Designing a minibinder against a haloacid dehalogenase

The target is a haloacid dehalogenase from the Patescibacteria group. Its binding site combines a largely nonpolar helical surface with charged loops.

Target sequence: MTYFLDFDRTLFDTSAFLAYILERDNLGGLLSLSEVEMATELNSLTAKGLLVFAPGELDRFMYADANDFLRKNHDNSAIVTAGNVELQKAKLESVFHDDPSFPIFYNGDERKGTFIARMLTSYQEPLIFIDDKISELDSVALHCPQVQLYEMRRDGKAGAGTHTVIHSFNELS

Starting binder, 78 residues: SKKVTLAAVTFLLLVVVAAMPDDATDEDLDAKFDEVMKKYRENGGDPSNEKDIKEFFEYLKDLRKNGKQDEIDDMLGL

Predicted structure:
């Protein structure tokens, strides 16, 4: 049995993280900059600031059930996270700073369906994919029909798609 | 004179909306928008952009209301 797990809004409370960064980095202060100052500041922030998190700084944004699940399933889980690779590396390295026993894959702008399809034969069946993004669930359904799919809804709402909905990892046991 | 860039205010709105609690109402979001627009004006923001900024904010509220939080996250690279 192998779990392919999304990070943002699945393992990690992204809304709480963004609220924290708004305050830590005083993002409202960007409104005081001119166009010239903004161009200079964005170059500096890219080089210096917004992508720097200390080891363990972001641990508190992990969902408690996600931590318990990864502890129990560390030998049969892999994280597959989309988006800006440098940002995602910074986030996940802050959370998993002690060399996790599970692999972390950064798929960038590639859809997870095509990404996962290339590595399915390396993992023990049954294969399970858990993500909050309908577009990624649809991508995996299309390219990896053997993979069982769960839509994670941390907001507790009913799912909008055709996939089985869970609201926490406790619903899997 | 010093002018707030459209990129700065649209980025800030994007983060503010994405950071709102799941149970936040349209009134809560509108209050946050008013706070951002107050700062925009105080820092010399171009009034001719305010219609476009409002339309972008209304679009974000619509995505959130229709369960499309993933589209907001995609704009942030998440």
């Amino acid at each position: 049995m192998t779990y392919f797990l999304d990070f943002d809004r699945t393992l990690f409370d992204t809304s709480a993280f963004l609220a924290y960064i708004l305050e830590r980095d005083n993002l409202g202060g960007l409104l005081s900059l001119s166009e010239v100052e903004m161009a200079t500041e964005l170059n500096s922030l890219t080089a210096k600031g917004l992508l720097v998190f200390a080891p363990g700084e972001l641990d508190r944004f992990m969902y408690a059930d996600a931590n318990d699940f990864l502890r129990k399933n560390h030998d049969n889980s892999a994280i597959v996270t989309a988006g800006n690779v440098e940002l995602q590396k910074a986030k996940l390295e802050s959370v998993f700073h002690d060399d996790p026993s599970f692999p972390i894959f950064y798929n960038g702008d590639e859809r997870k369906g095509t990404f996962i399809a290339r590595m399915l034969t390396s993992y023990q069946e049954p294969l399970i994919f858990i993500d909050d993004k309908i577009s990624e669930l649809d991508s995996v359904a299309l390219h990896c029909p053997q993979v069982q799919l769960y839509e994670m809804r941390r907001d507790g709402k009913a799912g909008a798609g055709t996939h089985t909905v869970i609201h926490s990892f406790n619903e899997l046991s | 004179s010093k002018k707030v860039t459209l990129a700065a205010v649209t980025f800030l709105l994007l983060v503010v909306v994405a950071a709102m609690p799941d149970d936040a109402t349209d009134e809560d979001l509108d209050a946050k928008f008013d706070e951002v627009m107050k700062k925009y004006r105080e820092n010399g923001g171009d009034p001719s952009n305010e219609k476009d900024i409002k339309e972008f904010f209304e679009y974000l509220k619509d995505l959130r209301k229709n369960g499309k939080q993933d589209e907001i996250d995609d704009m942030l690279g998440l």

Binder helix 1 lies along target Leu22, Leu27, Leu30, Leu31 and Met38, while helix 4 and the tail meet target Arg9, Asp132 and Lys133. All structures and binding effects here are model predictions, not experimental findings. Each trial edits the reference, the best binder so far.

1. Is the variant with valine 4 to leucine and aspartate 73 to glutamate expected to keep, gain or lose binding? Prediction: likely to lose a great deal. In the reference, binder Val4 rests on target Leu31, and binder Asp73 forms a salt bridge with target Arg9. Both replacements preserve the chemistry but lengthen the side chain. The variant cannot be placed reliably, so the responsible edit is unknown.

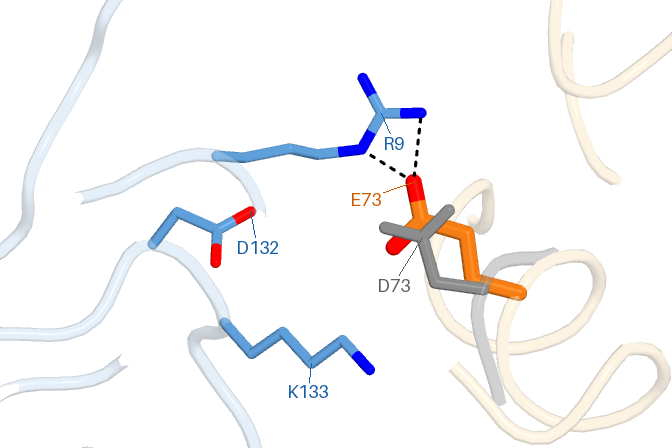
Aspartate 73 to glutamate beside target Arg9, Asp132 and Lys133, with the old side chain gray, the new one orange and target residues blue. Each close-up shows one of several predicted models, with close polar atoms joined by dashes; only those that persist from model to model count as bonds in the text.

2. Is leucine 12 to phenylalanine, with aspartate 73 to glycine, an upgrade? Prediction: no, a severe downgrade. Binder Leu12 sits against target Leu27, Gly28 and Leu31, where a ring may be too bulky. Glycine removes the charge that pairs with target Arg9 and tends to loosen helices. No dependable complex emerges to separate these explanations.

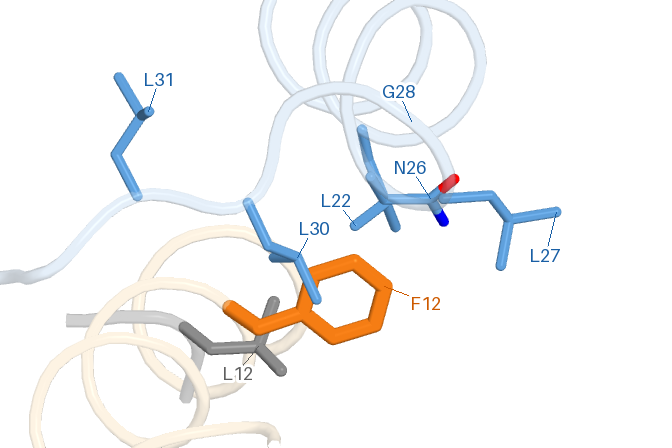
Leucine 12 to phenylalanine near target Leu27, Gly28 and Leu31.

3. Do phenylalanine 11 to tyrosine and aspartate 73 to glutamine leave binding unchanged? Prediction: no, binding goes down. Binder Tyr11 keeps target Leu30 and adds Leu42 and Leu45, but neutral binder Gln73 loses the salt bridge and only grazes target Arg9. Binder Leu12 and Val16 also slip from target Leu27 and Leu22, respectively. The lost charge pair or a hydroxyl among leucines could be responsible.

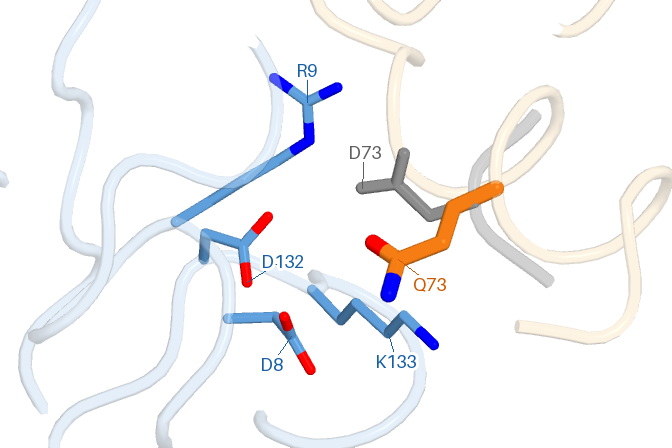
Aspartate 73 to glutamine near target Asp8, Arg9, Asp132 and Lys133.

4. Which direction does binding move with valine 16 to isoleucine and leucine 78 to aspartate? Prediction: steeply downward. Binder Val16 touches target Leu22, and the backbone of binder Leu78 hydrogen-bonds to target Lys133. Aspartate may be unwelcome near target Leu18 and Leu87, or isoleucine may crowd Leu22, but the modelled placement is too uncertain to tell.

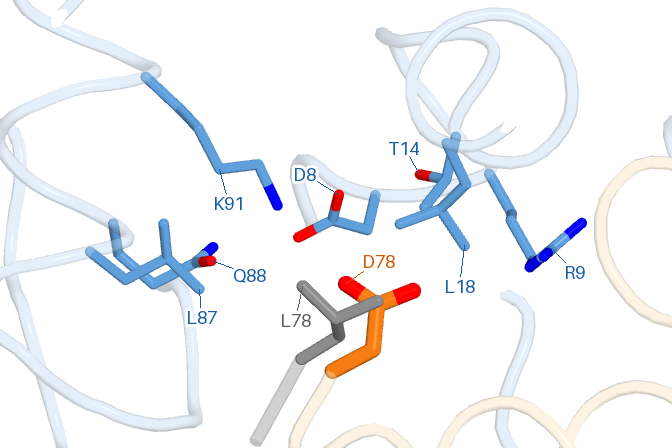
Leucine 78 to aspartate near target Leu18, Leu87 and Lys91.

5. Assess whether valine 36 to threonine damages binding. Prediction: it doesn't; binding is about stable. Both residues, in binder helix 2, merely brush target Leu31, so exchanging a methyl for a hydroxyl probably matters little. The reference stays.

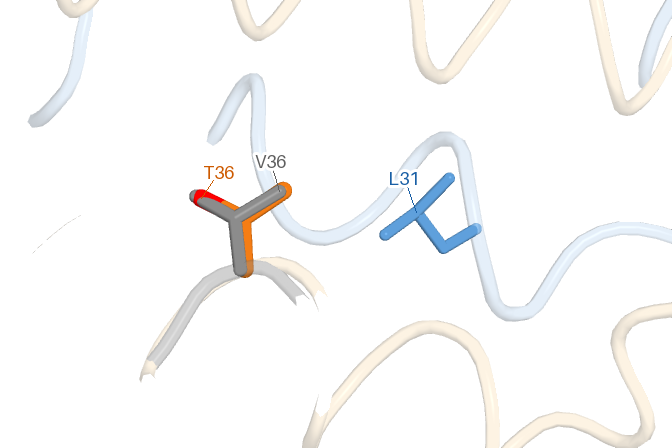
Valine 36 to threonine beside target Leu31.

6. Should leucine 14 to isoleucine, with leucine 78 to isoleucine, keep, gain or lose binding? Prediction: likely to gain. Binder position 14 has no lasting target contact either way, and binder Ile78 retains the backbone hydrogen bond to target Lys133. Binder Lys2 actually loses its bond to the target Ser32 backbone, so the contacts do not explain the gain. Both edits enter the reference.

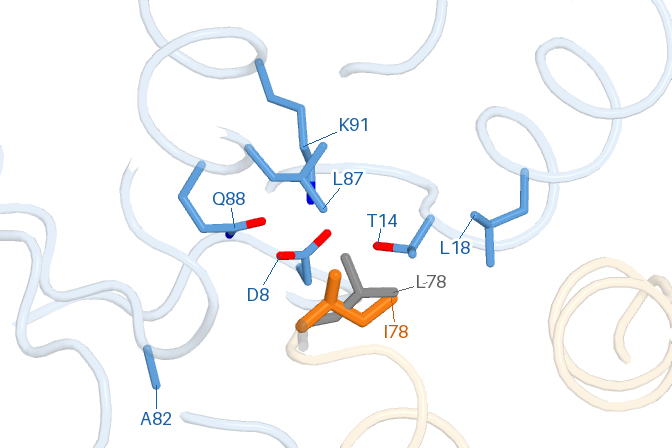
Leucine 78 to isoleucine near target Thr14, Leu18 and Leu87.

7. Is valine 15 to isoleucine, with lysine 39 to leucine, an upgrade? Prediction: yes, an upgrade. Binder Ile15 keeps target Leu22 and reaches Leu42. In helix 2, binder Leu39 settles against target Leu31, which lysine only skimmed. Added nonpolar contact plausibly outweighs losses elsewhere, including the bond from binder Gly77 to target Asn84, though neither edit can claim sole credit. Both carry forward.

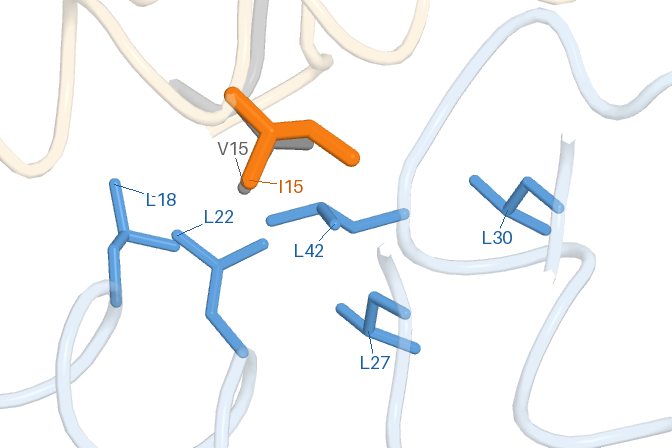
Valine 15 to isoleucine near target Leu22, Leu27 and Leu42.

8. Do lysine 2 to isoleucine and aspartate 70 to lysine leave binding unchanged? Prediction: no, binding drops sharply. Binder Ile2 makes firmer contact with target Ser34. Binder Lys70 still touches target Lys133 and gains a salt bridge and hydrogen bond with target Asp132. These contacts look favorable and do not explain the drop, although a positive charge beside target Lys133 may be costly.

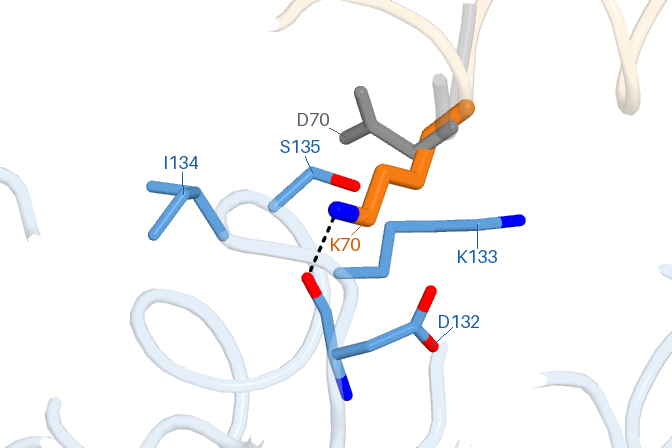
Aspartate 70 to lysine near target Asp132 and Lys133.

9. Which way does binding move with phenylalanine 11 to tyrosine and lysine 65 to leucine? Prediction: far downward. Binder Phe11 here touches target Leu30 and the stretch from Met38 to Leu42, while tyrosine retains only Leu30 and Leu42. Binder position 65 loses a faint contact with target Lys157. Both tyrosine variants fare poorly, suggesting that the hydroxyl suits this surface badly, but each includes another edit.

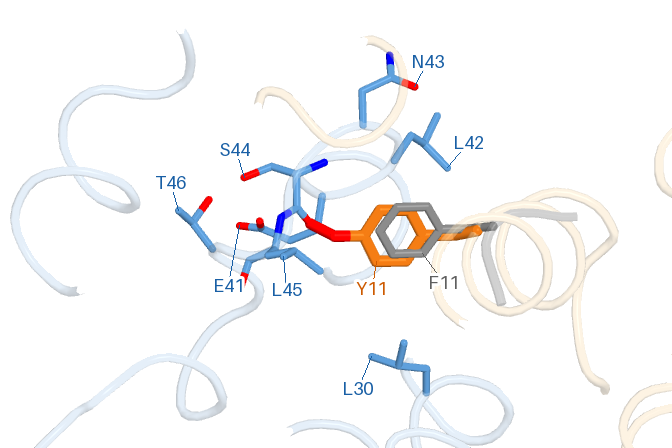
Phenylalanine 11 to tyrosine near target Leu30, Leu42 and Leu45.

10. Assess whether threonine 5 to isoleucine damages binding. Prediction: it doesn't; binding improves. Binder Thr5 has no persistent contact in this reference, whereas isoleucine lies against nonpolar target Met38. Binder Ser1 gains hydrogen bonds to target Glu35, which binder Val4 now touches too. Better seating of the start of helix 1 is the likely reason, and the edit joins the reference.

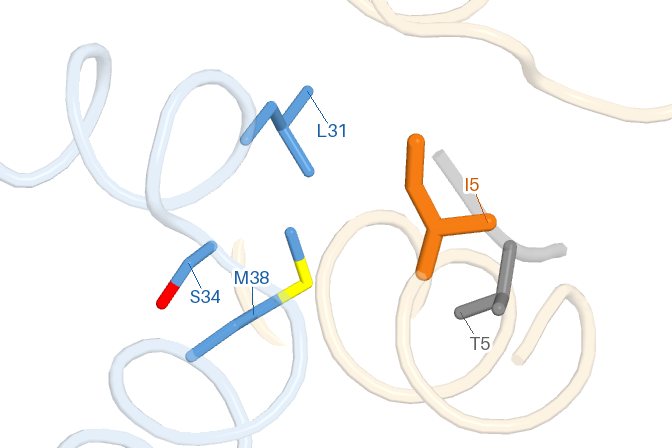
Threonine 5 to isoleucine near target Leu31, Ser34 and Met38.

11. Is arginine 64 to asparagine expected to keep, gain or lose binding? Prediction: likely to keep it. Binder Arg64, in helix 3, scarcely reaches target Lys157, and asparagine makes no regular contact. The position appears peripheral, and the edit is not adopted.

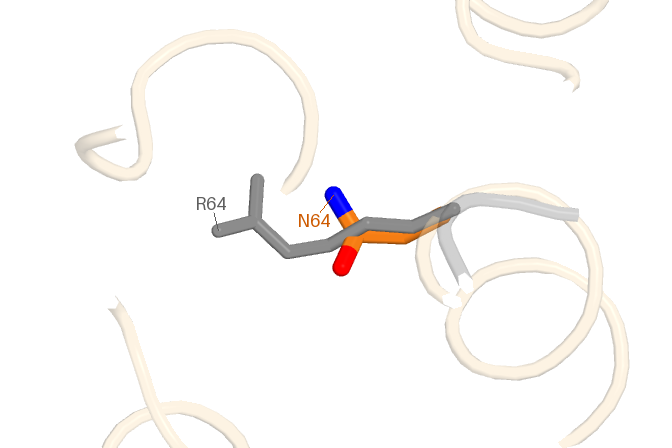
Arginine 64 to asparagine, with no target residue close enough to draw.

12. Is alanine 8 to valine, with leucine 76 to isoleucine, an upgrade? Prediction: no, more of a sidegrade. Binder Val8 adds target Leu31 and Leu42 to alanine's Leu30 and Met38, while binder position 76 stays marginal. However, binder Val9 loses target Leu31 and binder Ile78 loses target Leu87. Gains and losses may cancel, and the reference stands.

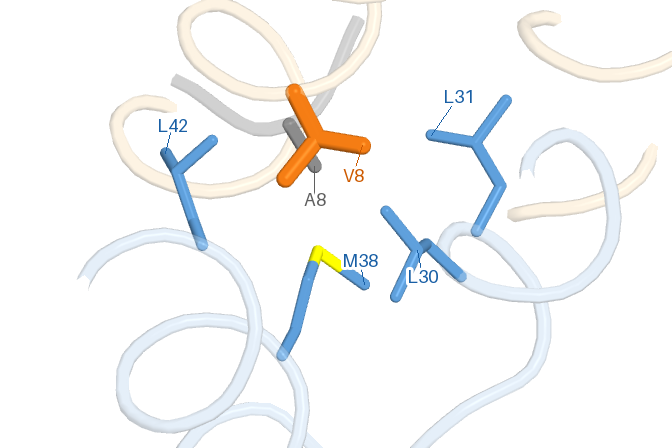
Alanine 8 to valine among target Leu30, Leu31, Met38 and Leu42.

13. Do threonine 10 to glutamine and isoleucine 15 to valine leave binding unchanged? Prediction: no, binding goes up. Binder Ile15 now touches only target Leu22, and the restored valine adds Leu27. Binder position 10 stays clear of the target, though glutamine generally suits a helix better than threonine. Either edit could help, and both are kept. Each direction of the position 15 swap accompanies a gain, so neither residue is established as superior.

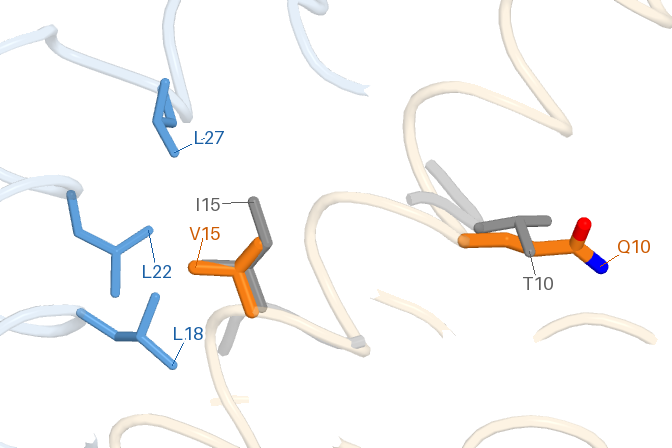
Isoleucine 15 to valine and threonine 10 to glutamine, with target Leu18, Leu22 and Leu27.

14. Which direction does binding move with valine 4 to isoleucine? Prediction: nowhere; it stays roughly flat. Both binder residues touch target Glu35, Met38 and Ala39, so the extra carbon apparently finds nothing new. Valine stays.

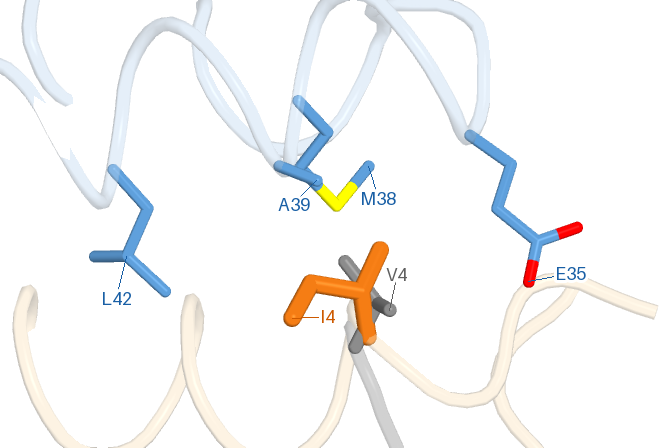
Valine 4 to isoleucine near target Glu35, Met38 and Ala39.

15. Assess whether isoleucine 5 to glutamine, with glutamine 69 to methionine, damages binding. Prediction: it doesn't; binding holds about steady. Binder position 5 loosens from target Met38 and position 69 from target Arg9, while binder Leu39 regains target Leu31. That may compensate, and isoleucine at position 5 seems not to be essential. Neither edit is kept.

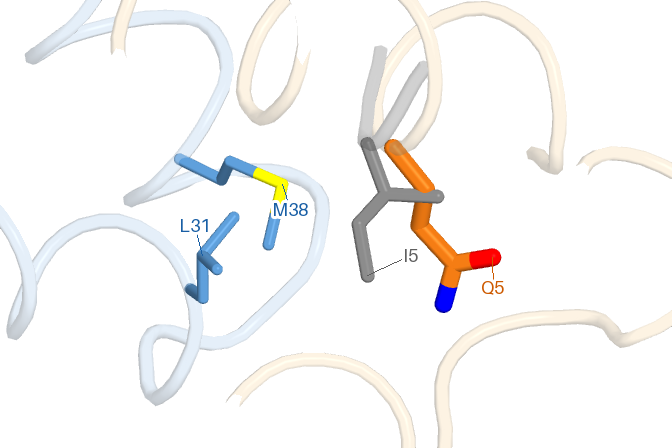
Isoleucine 5 to glutamine near target Leu31 and Met38.

16. Would leucine 12 to methionine keep, gain or lose binding? Prediction: likely to lose heavily. Binder Met12 keeps target Gly28 and Leu31 but loses Leu27. Both side chains are nonpolar and similar in size, so this lone edit suggests that the patch needs leucine's branched shape.

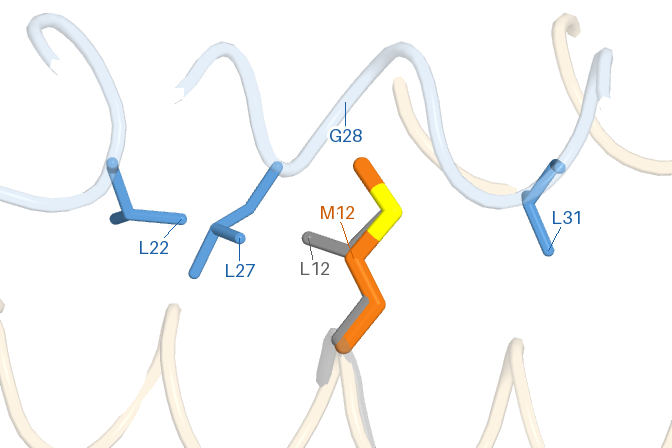
Leucine 12 to methionine near target Leu22, Leu27, Gly28 and Leu31.

17. Is leucine 12 to alanine, with aspartate 73 to asparagine, an upgrade? Prediction: no, a large downgrade. Alanine is probably too short to span target Leu27, Gly28 and Leu31, and asparagine lacks the charge for a salt bridge with target Arg9. The complex is too uncertain to apportion the loss.

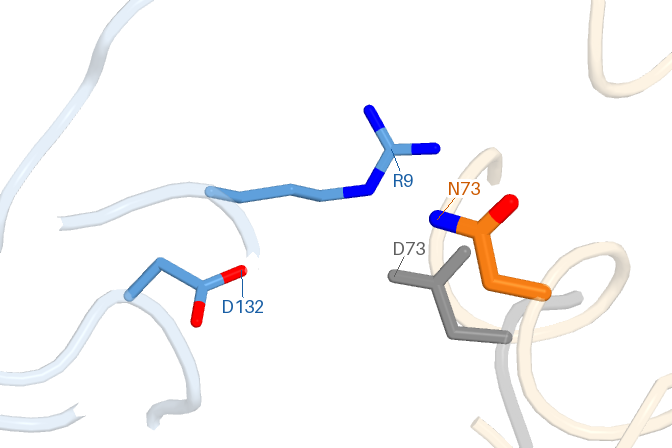
Aspartate 73 to asparagine near target Arg9 and Asp132.

The best design comes from trial 13, with a confidently modelled interface and far better predicted binding than the start. It carries threonine 5 to isoleucine, threonine 10 to glutamine, leucine 14 to isoleucine, lysine 39 to leucine and leucine 78 to isoleucine.

Final sequence: SKKVILAAVQFLLIVVVAAMPDDATDEDLDAKFDEVMKLYRENGGDPSNEKDIKEFFEYLKDLRKNGKQDEIDDMLGI

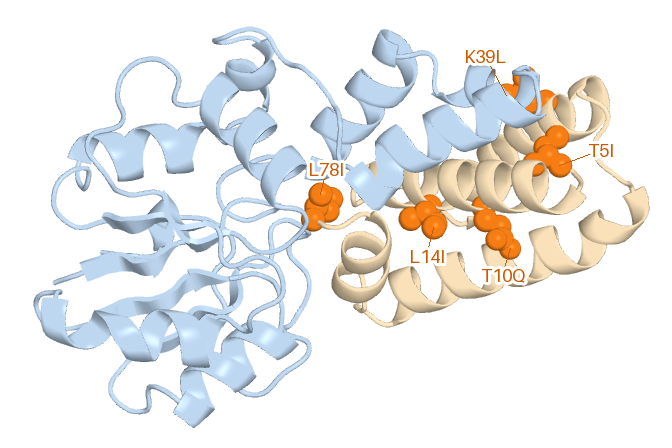
The whole final complex, with the target pale blue, the binder pale orange and side chains that differ from the start as orange spheres.

The predictions favor a closely fitted nonpolar face on binder helix 1. Leucine at 12, against target Leu27, Gly28 and Leu31, is the clearest requirement. Around it they favor phenylalanine at 11, isoleucine at 5 against target Met38, and compact nonpolar residues at 4, 8, 15 and 16, supported by leucine at 39 in helix 2.

At the charged loops, they favor binder Asp73 paired with target Arg9, and binder Asp70 and Asp74 beside target Lys133. Every replacement of Asp73 accompanies a predicted loss, though always with a second edit. Binder position 78 appears to suit a branched nonpolar residue near target Leu87, while positions 36 and 64 tolerate the edits tried.

The predictions argue against reshaping binder Leu12 and, less conclusively, against replacing Asp73 or placing tyrosine at 11, lysine at 70 or aspartate at 78.